Interviewer: What is the target?

Designer: A TfoX N-terminal domain-containing protein from Actinomycetes, possibly just one domain of it. The site spans strands and loops, with methionines and aromatic residues among charged ones.

Interviewer: The target sequence is: MTNDPNLTDRVRDALIAEESLREVSMFGGLSFMVNDKMVVNVRNNGDLLVRVAPERAPELLMRPGAAQAEMGHGRRMGDGWISVTAASVESSPQLDEWLDVAMQYNACSPPARPKSRRPRRNV

The starting minibinder, 63 residues long, is: PTEAEIKARFRRALRRLLAGEINAGQYADIQLSLYVLMRRQGHSRAAIARFLRLLDEKHRRLQ

Structure prediction before any mutation:
């Protein structure tokens, strides 16, 4: 790797226009949250974890550098989670294609809201 | 729910992951939703991140 802008800075710059953008250390990296839902996580190992619609996984896994995401000790995360190598997103267009996929899912997916009912009516 | 109840839900999710009752993606979704809940209750990003790092350390040690 060179001293060019790192992947974290590139993702931040690409999402800077999102008013709700928040950054959270999670999942062995830095999670970028929009609309209270994860868009991507830049992993400490340099790879990009992308949250996607599960039904798109078969097509998305065919893209260069894409693989089923794993968390610690080879635990698979399921179809809605794709790992993308840093090498496959070196150019801005390559990164933007993955961010577009993630933002499309973010815009239409349910909010990350716990099963929460008001304990008392009309609080 | 209280902070203590939310933290208990975080710990229960880890226990379920280690027992094979949920996969890592389901675990991540639970962590995200509990993070959002703590933020809405006014907990600082730094406090939540510290707690999540402690959970991650516990996860790695229990492997």
């Amino acid at each position: 790797m060179t001293n060019d802008p790192n992947l974290t800075d590139r993702v931040r710059d690409a999402l800077i226009a999102e008013e709700s953008l928040r950054e959270v250390s999670m999942f062995g990296g830095l999670s970028f949250m929009v609309n209270d839902k994860m868009v991507v996580n830049v992993r400490n190992n340099g790879d990009l974890l992308v949250r996607v619609a599960p039904e798109r996984a078969p097509e998305l896994l065919m893209r260069p550098g894409a693989a089923q995401a794993e968390m610690g000790h080879g635990r698979r995360m399921g179809d809605g989670w794709i790992s993308v190598t840093a090498a496959s997103v070196e150019s801005s267009p390559q990164l933007d294609e993955w961010l577009d996929v993630a933002m499309q899912y973010n815009a239409c997916s349910p909010p990350a809201r716990p099963k929460s009912r008001r304990p008392r009516r009309n609080v | 729910p209280t902070e203590a109840e939310i933290k208990a839900r975080f710990r229960r999710a880890l226990r379920r992951l280690l027992a094979g009752e949920i996969n890592a993606g389901q675990y991540a979704d639970i962590q995200l939703s509990l993070y959002v809940l703590m933020r809405r209750q006014g907990h600082s990003r730094a406090a939540i991140a510290r707690f999540l790092r402690l959970l991650d350390e516990k996860h790695r040690r229990l492997q």

What kind of evidence do we have?

Designer: Every structure and binding effect here is a computer prediction, with nothing measured.

Interviewer: The first step pairs Leu17Trp in binder helix 1 with Gly25Tyr in helix 2. What happens?

Designer: The pair is predicted to bind far worse. Originally, Leu17 rests on target Arg75 and makes a backbone hydrogen bond to it, while Gly25 bonds backbone to backbone with target Met77. The variant has no reliable placement, and I cannot separate the edits' effects.

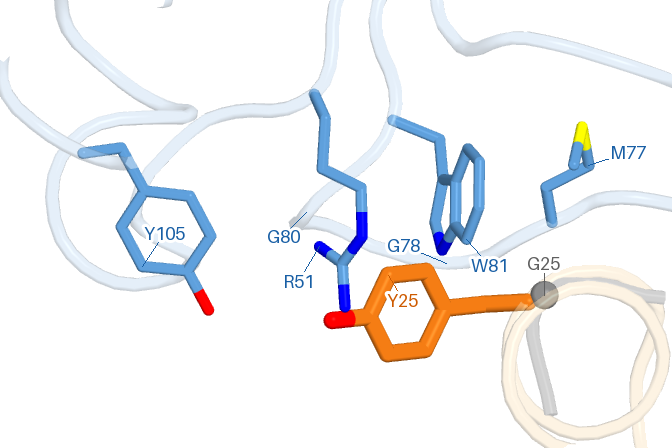
Gly25Tyr, overlaid on the earlier pose near target Met77 and Trp81, with the old side chain gray, the new orange and target residues blue. In every panel, a dashed line is a polar contact in that particular model; the description keeps to bonds found in a majority of the models.

Interviewer: And Gly25Val alone?

Designer: It too is predicted to bind far worse, with no trustworthy pose. Having no side chain probably lets glycine bring the backbone close enough to bond with target Met77.

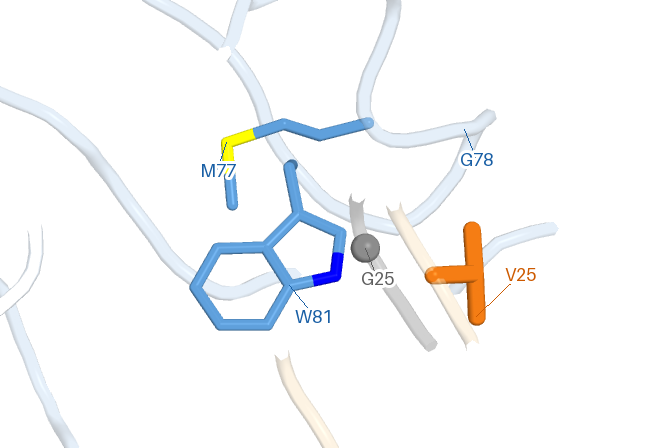
Gly25Val beside target Met77, Gly78 and Trp81.

Interviewer: What about Arg12Glu in helix 1?

Designer: Predicted binding is about the same. Neither residue keeps contact with the target, which may be why reversing the charge matters little.

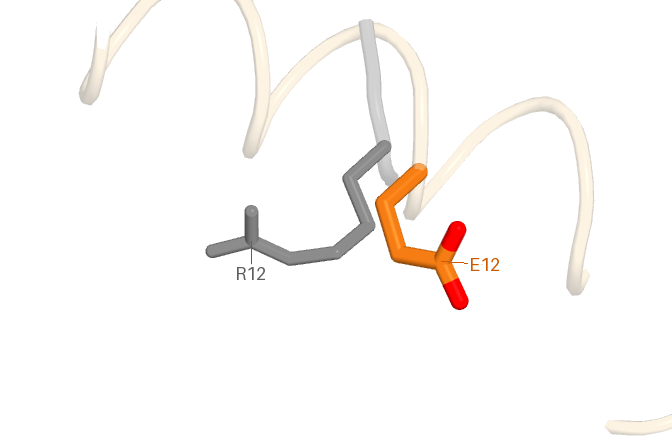
Arg12Glu, with no target residue near enough to draw.

Interviewer: How does Tyr35Phe in helix 2 fare?

Designer: The prediction hardly moves. Without its hydroxyl, the ring still meets target Val24 and adds Met26, while binder Ala24 loses target Met71. The starting design remains the current lead.

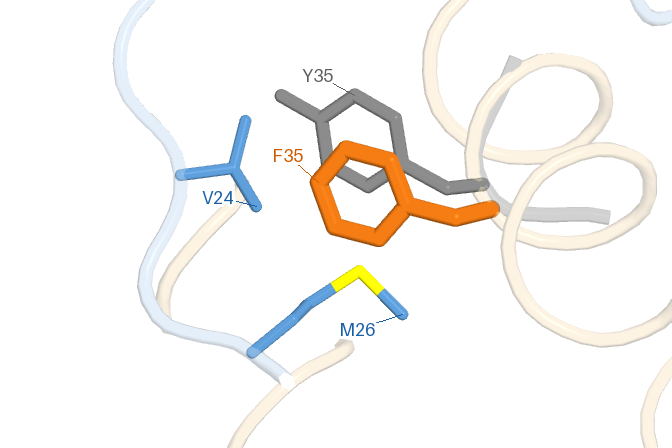
Tyr35Phe with target Val24 and Met26.

Interviewer: And Ala24Leu, in the same helix?

Designer: That is predicted to bind worse. Like alanine, leucine lies against target Met71, Arg75 and Met77, but the backbone hydrogen bond with Arg76 disappears. Binder Gln31 also loses target Phe27, and binder Gln63 loses target His73.

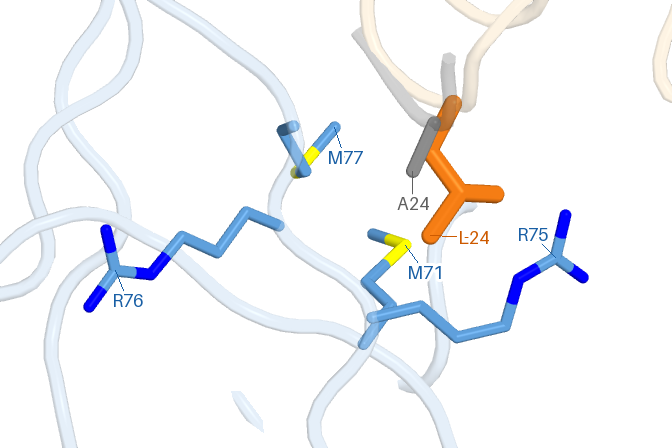
Ala24Leu among target Met71, Arg75, Arg76 and Met77.

Interviewer: What does Ala24Trp do?

Designer: With tryptophan, the design is predicted to bind far worse. The same contacts vanish, though binder Gln31 picks up target Met26. Both replacements suggest that bulk here holds the backbones apart.

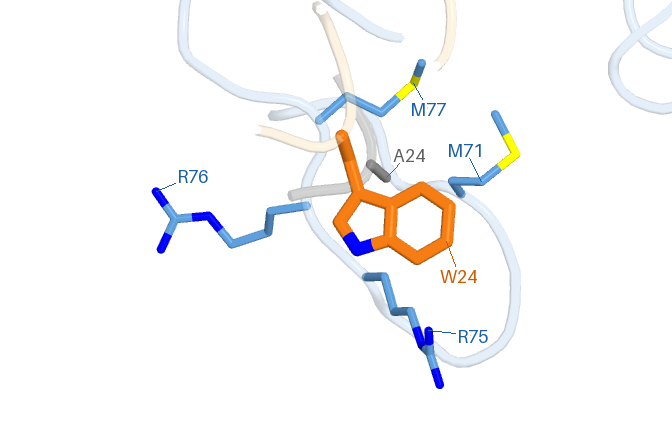
Ala24Trp among target Met71, Arg75, Arg76 and Met77.

Interviewer: And Ala28Gly, one turn along?

Designer: It is predicted to bind worse. Alanine's methyl sits against target Phe27 and Trp81, which glycine only grazes. Glycine may also loosen the helix.

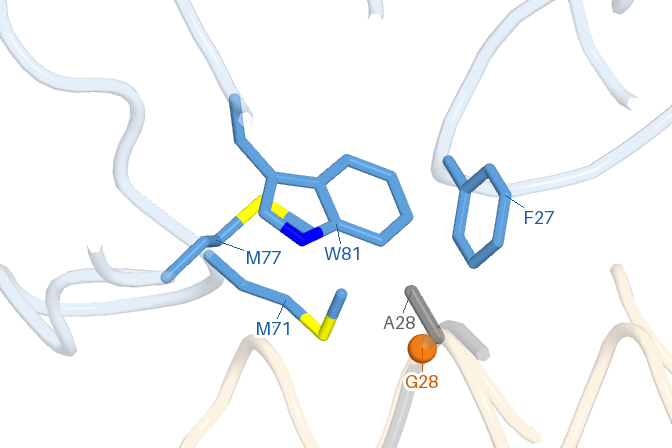
Ala28Gly beside target Phe27 and Trp81.

Interviewer: What comes of Leu17Met together with Gln41Arg in helix 2?

Designer: This pair is predicted to bind better and becomes the current lead. Met17 stays against target Arg75 without leucine's backbone hydrogen bond, position 41 has no lasting contact before or after, and binder Tyr35 gains target Met33. That hydrophobic contact may help, but neither edit can take the credit alone.

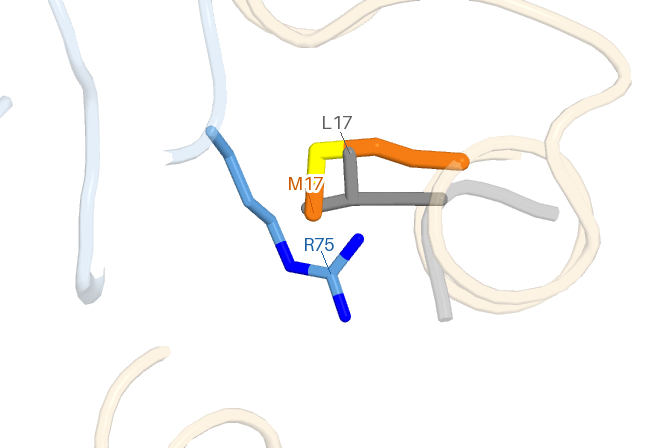
Leu17Met beside target Arg75.

Interviewer: From there, Leu37Lys in helix 2?

Designer: Predicted binding is essentially unchanged. Neither side chain steadily engages the target, and leucine stays.

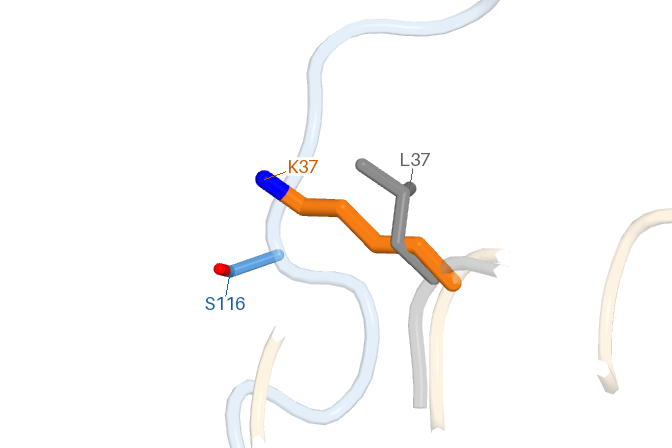
Leu37Lys near target Ser116.

Interviewer: And Arg40Ile, a turn further on?

Designer: It is predicted to bind about as well. Isoleucine gives up arginine's salt bridge to target Asp36 and its contact with Lys115, so these seem dispensable, perhaps because water competes for exposed charges. The current lead keeps Arg40.

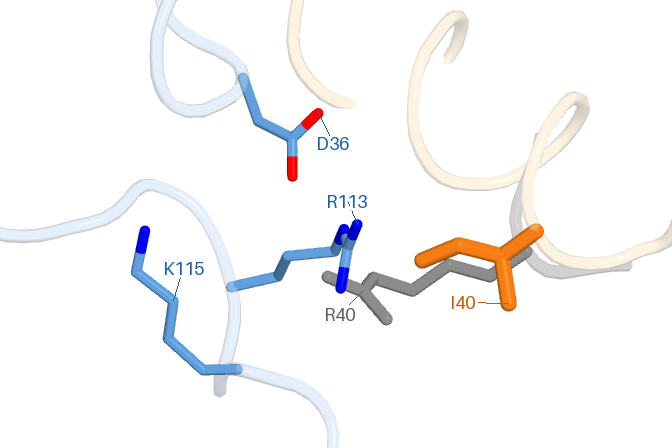
Arg40Ile with target Asp36, Arg113 and Lys115.

Interviewer: What about Asp29Tyr, also in helix 2?

Designer: That design is predicted to bind worse. Aspartate forms a salt bridge with target Arg51, whereas neutral tyrosine merely brushes Arg51 and Trp81. Binder Arg40 loses its bridge too, but the previous step suggests that the Arg51 pairing matters more.

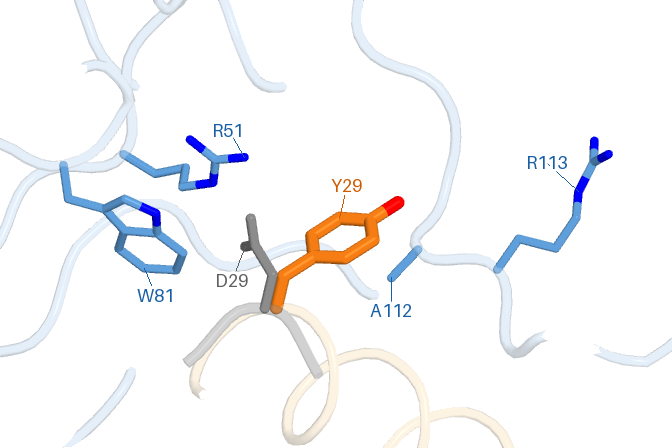
Asp29Tyr near target Arg51 and Trp81.

Interviewer: And Leu32Phe, midway along that helix?

Designer: It is predicted to bind worse. Leucine nestles among target Met26, Phe27, Met33 and Met38. Phenylalanine keeps these neighbours and adds Ser31, but its rigid ring probably fits the hydrophobic patch less comfortably.

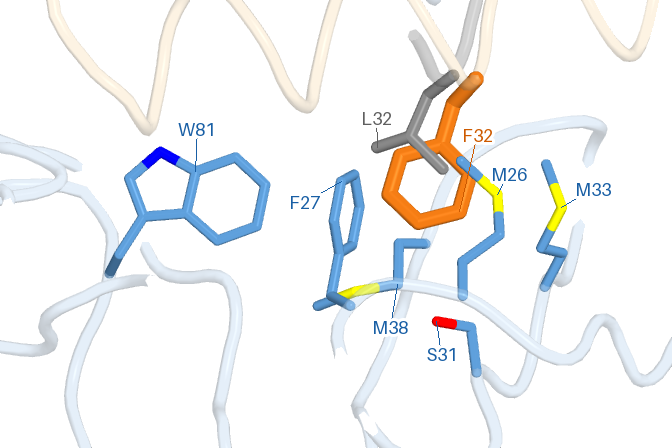
Leu32Phe among target Met26, Phe27, Ser31, Met33 and Met38.

Interviewer: What happens with Arg41Ala?

Designer: Alanine is predicted to bind better, so it joins Met17 in the current lead. Neither residue at 41 holds a target contact, so the effect looks indirect. Binder Arg39 gains a salt bridge with target Asp36, and binder Arg45 no longer sits near target Arg22, plausibly easing repulsion.

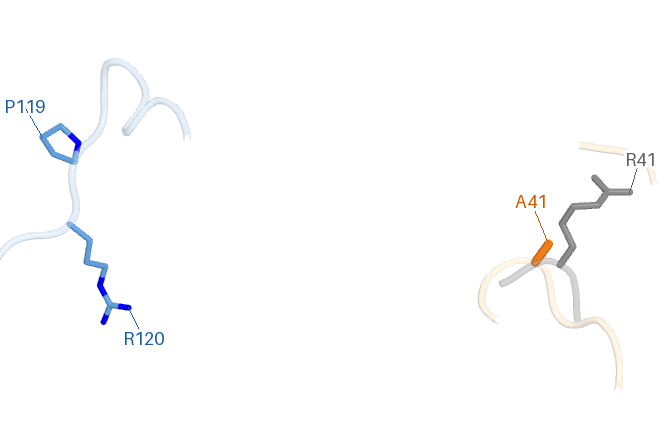
Arg41Ala near target Pro119 and Arg120.

Interviewer: And nearby, Arg39Val?

Designer: This one is predicted to bind far better and is carried forward. Arg39 pairs with target Asp36 but also lies close to the positive Arg22, which valine only skims. Removing that repulsion apparently outweighs losing the bridge. In helix 3, binder Leu62 also gains contact with target Met71 and a backbone hydrogen bond to Arg75, which may contribute.

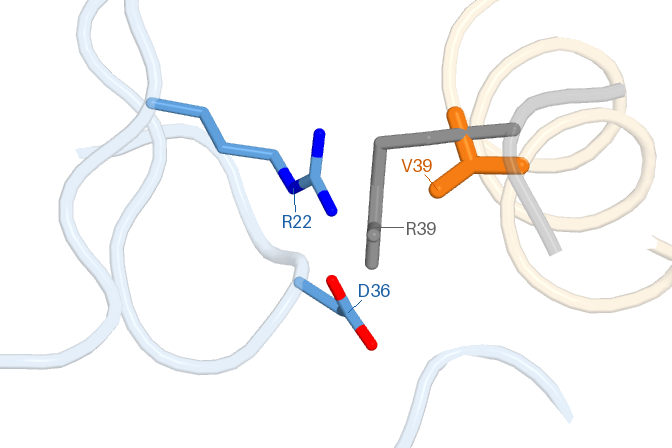
Arg39Val with target Arg22 and Asp36.

Interviewer: How about Asp29Ile with Gln63Asn, at the binder's tail?

Designer: Together they are predicted to bind far worse. Ile29 touches target Trp81 but forfeits the Arg51 salt bridge. Asn63 trades a backbone hydrogen bond to target His73 for packing there and a hydrogen bond to Arg75.

Elsewhere, binder His59 loses target Phe27 and its bond to Gly28, binder Leu52 shifts from target Val24 to Met26, and binder Arg45 nears target Arg22 again. The missing bridge echoes Asp29Tyr, though either edit could be responsible.

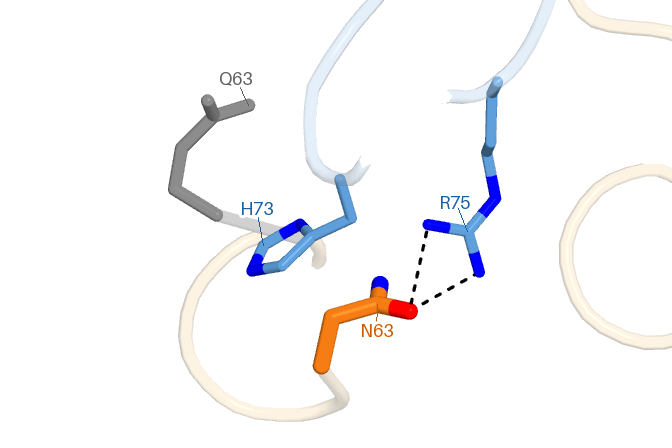
Gln63Asn near target His73 and Arg75, with the old binder overlaid on the new pose.

Interviewer: And Leu18Ile in helix 1 with Leu32Gln?

Designer: That combination is predicted to bind far worse. Position 18 scarcely reaches target Arg75 either way. Gln32 keeps target Met33 and Met38, adds Lys37 and bonds to the Met38 backbone, but leaves Met26 and Phe27. Binder Leu52 and His59 lose contacts too. A polar amide in a hydrophobic patch is the likelier cause, although this step does not isolate it.

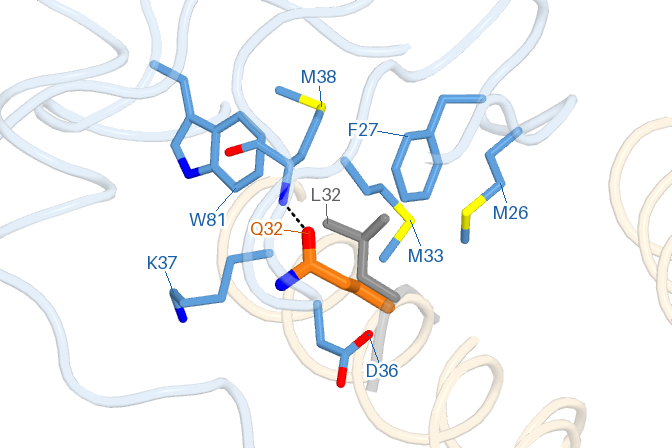
Leu32Gln among target Met26, Phe27, Met33, Lys37 and Met38.

Interviewer: What about Ala28Ile with His59Ile in helix 3?

Designer: The variant is predicted to bind far worse. Ile28 retains target Phe27 and Trp81 and adds Met71 and Met77. Ile59 meets target Met71, abandoning histidine's contacts with Phe27 and Gly28, including the hydrogen bond to the Gly28 backbone. Binder Leu52 and Leu62 also lose contacts. Crowding at 28, the lost histidine bond, or both could displace helix 3.

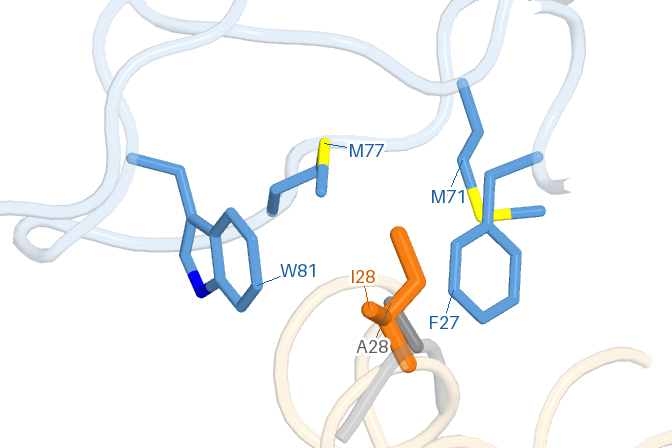
Ala28Ile among target Phe27, Met71, Met77 and Trp81.

Interviewer: Which design comes out best overall?

Designer: The one carrying Leu17Met, Arg39Val and, by way of arginine, Gln41Ala. It is predicted to bind far better than the start, with a confidently modelled interface.

Its sequence is: PTEAEIKARFRRALRRMLAGEINAGQYADIQLSLYVLMVRAGHSRAAIARFLRLLDEKHRRLQ

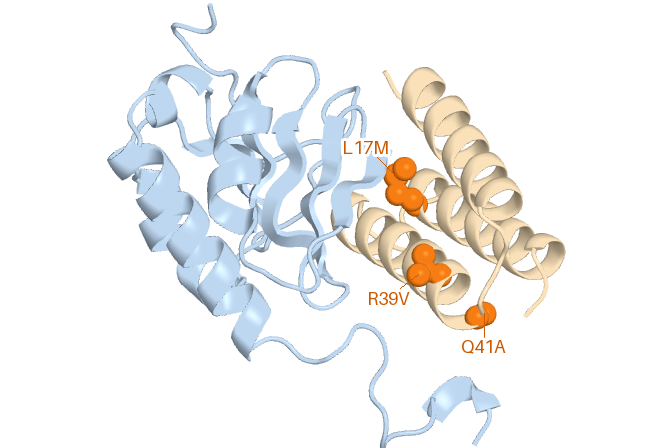
The final complex, with the target pale blue, the binder pale orange and side chains that differ from the start as orange spheres.

Interviewer: So what does this target want from a binder?

Designer: The predictions favor a close-fitting helix 2. Small Ala24 and Gly25 allow backbone bonds with target Arg76 and Met77. Binder Ala28 offers a methyl to target Phe27 and Trp81, binder Leu32 fills the methionine-rich patch, and binder Asp29 supplies a negative charge for target Arg51. Around that core, binder Met17 and Leu62 lie against target Arg75, and binder His59 bonds to target Gly28, though their separate contributions are uncertain.

They also favor small, neutral residues over arginine at binder positions 39 and 41, and tolerate the edits tried at 12, 35, 37 and 40. They argue against bulk at 24 or 25, glycine at 28, losing the acid at 29, phenylalanine or probably a polar residue at 32, and positive charge near target Arg22.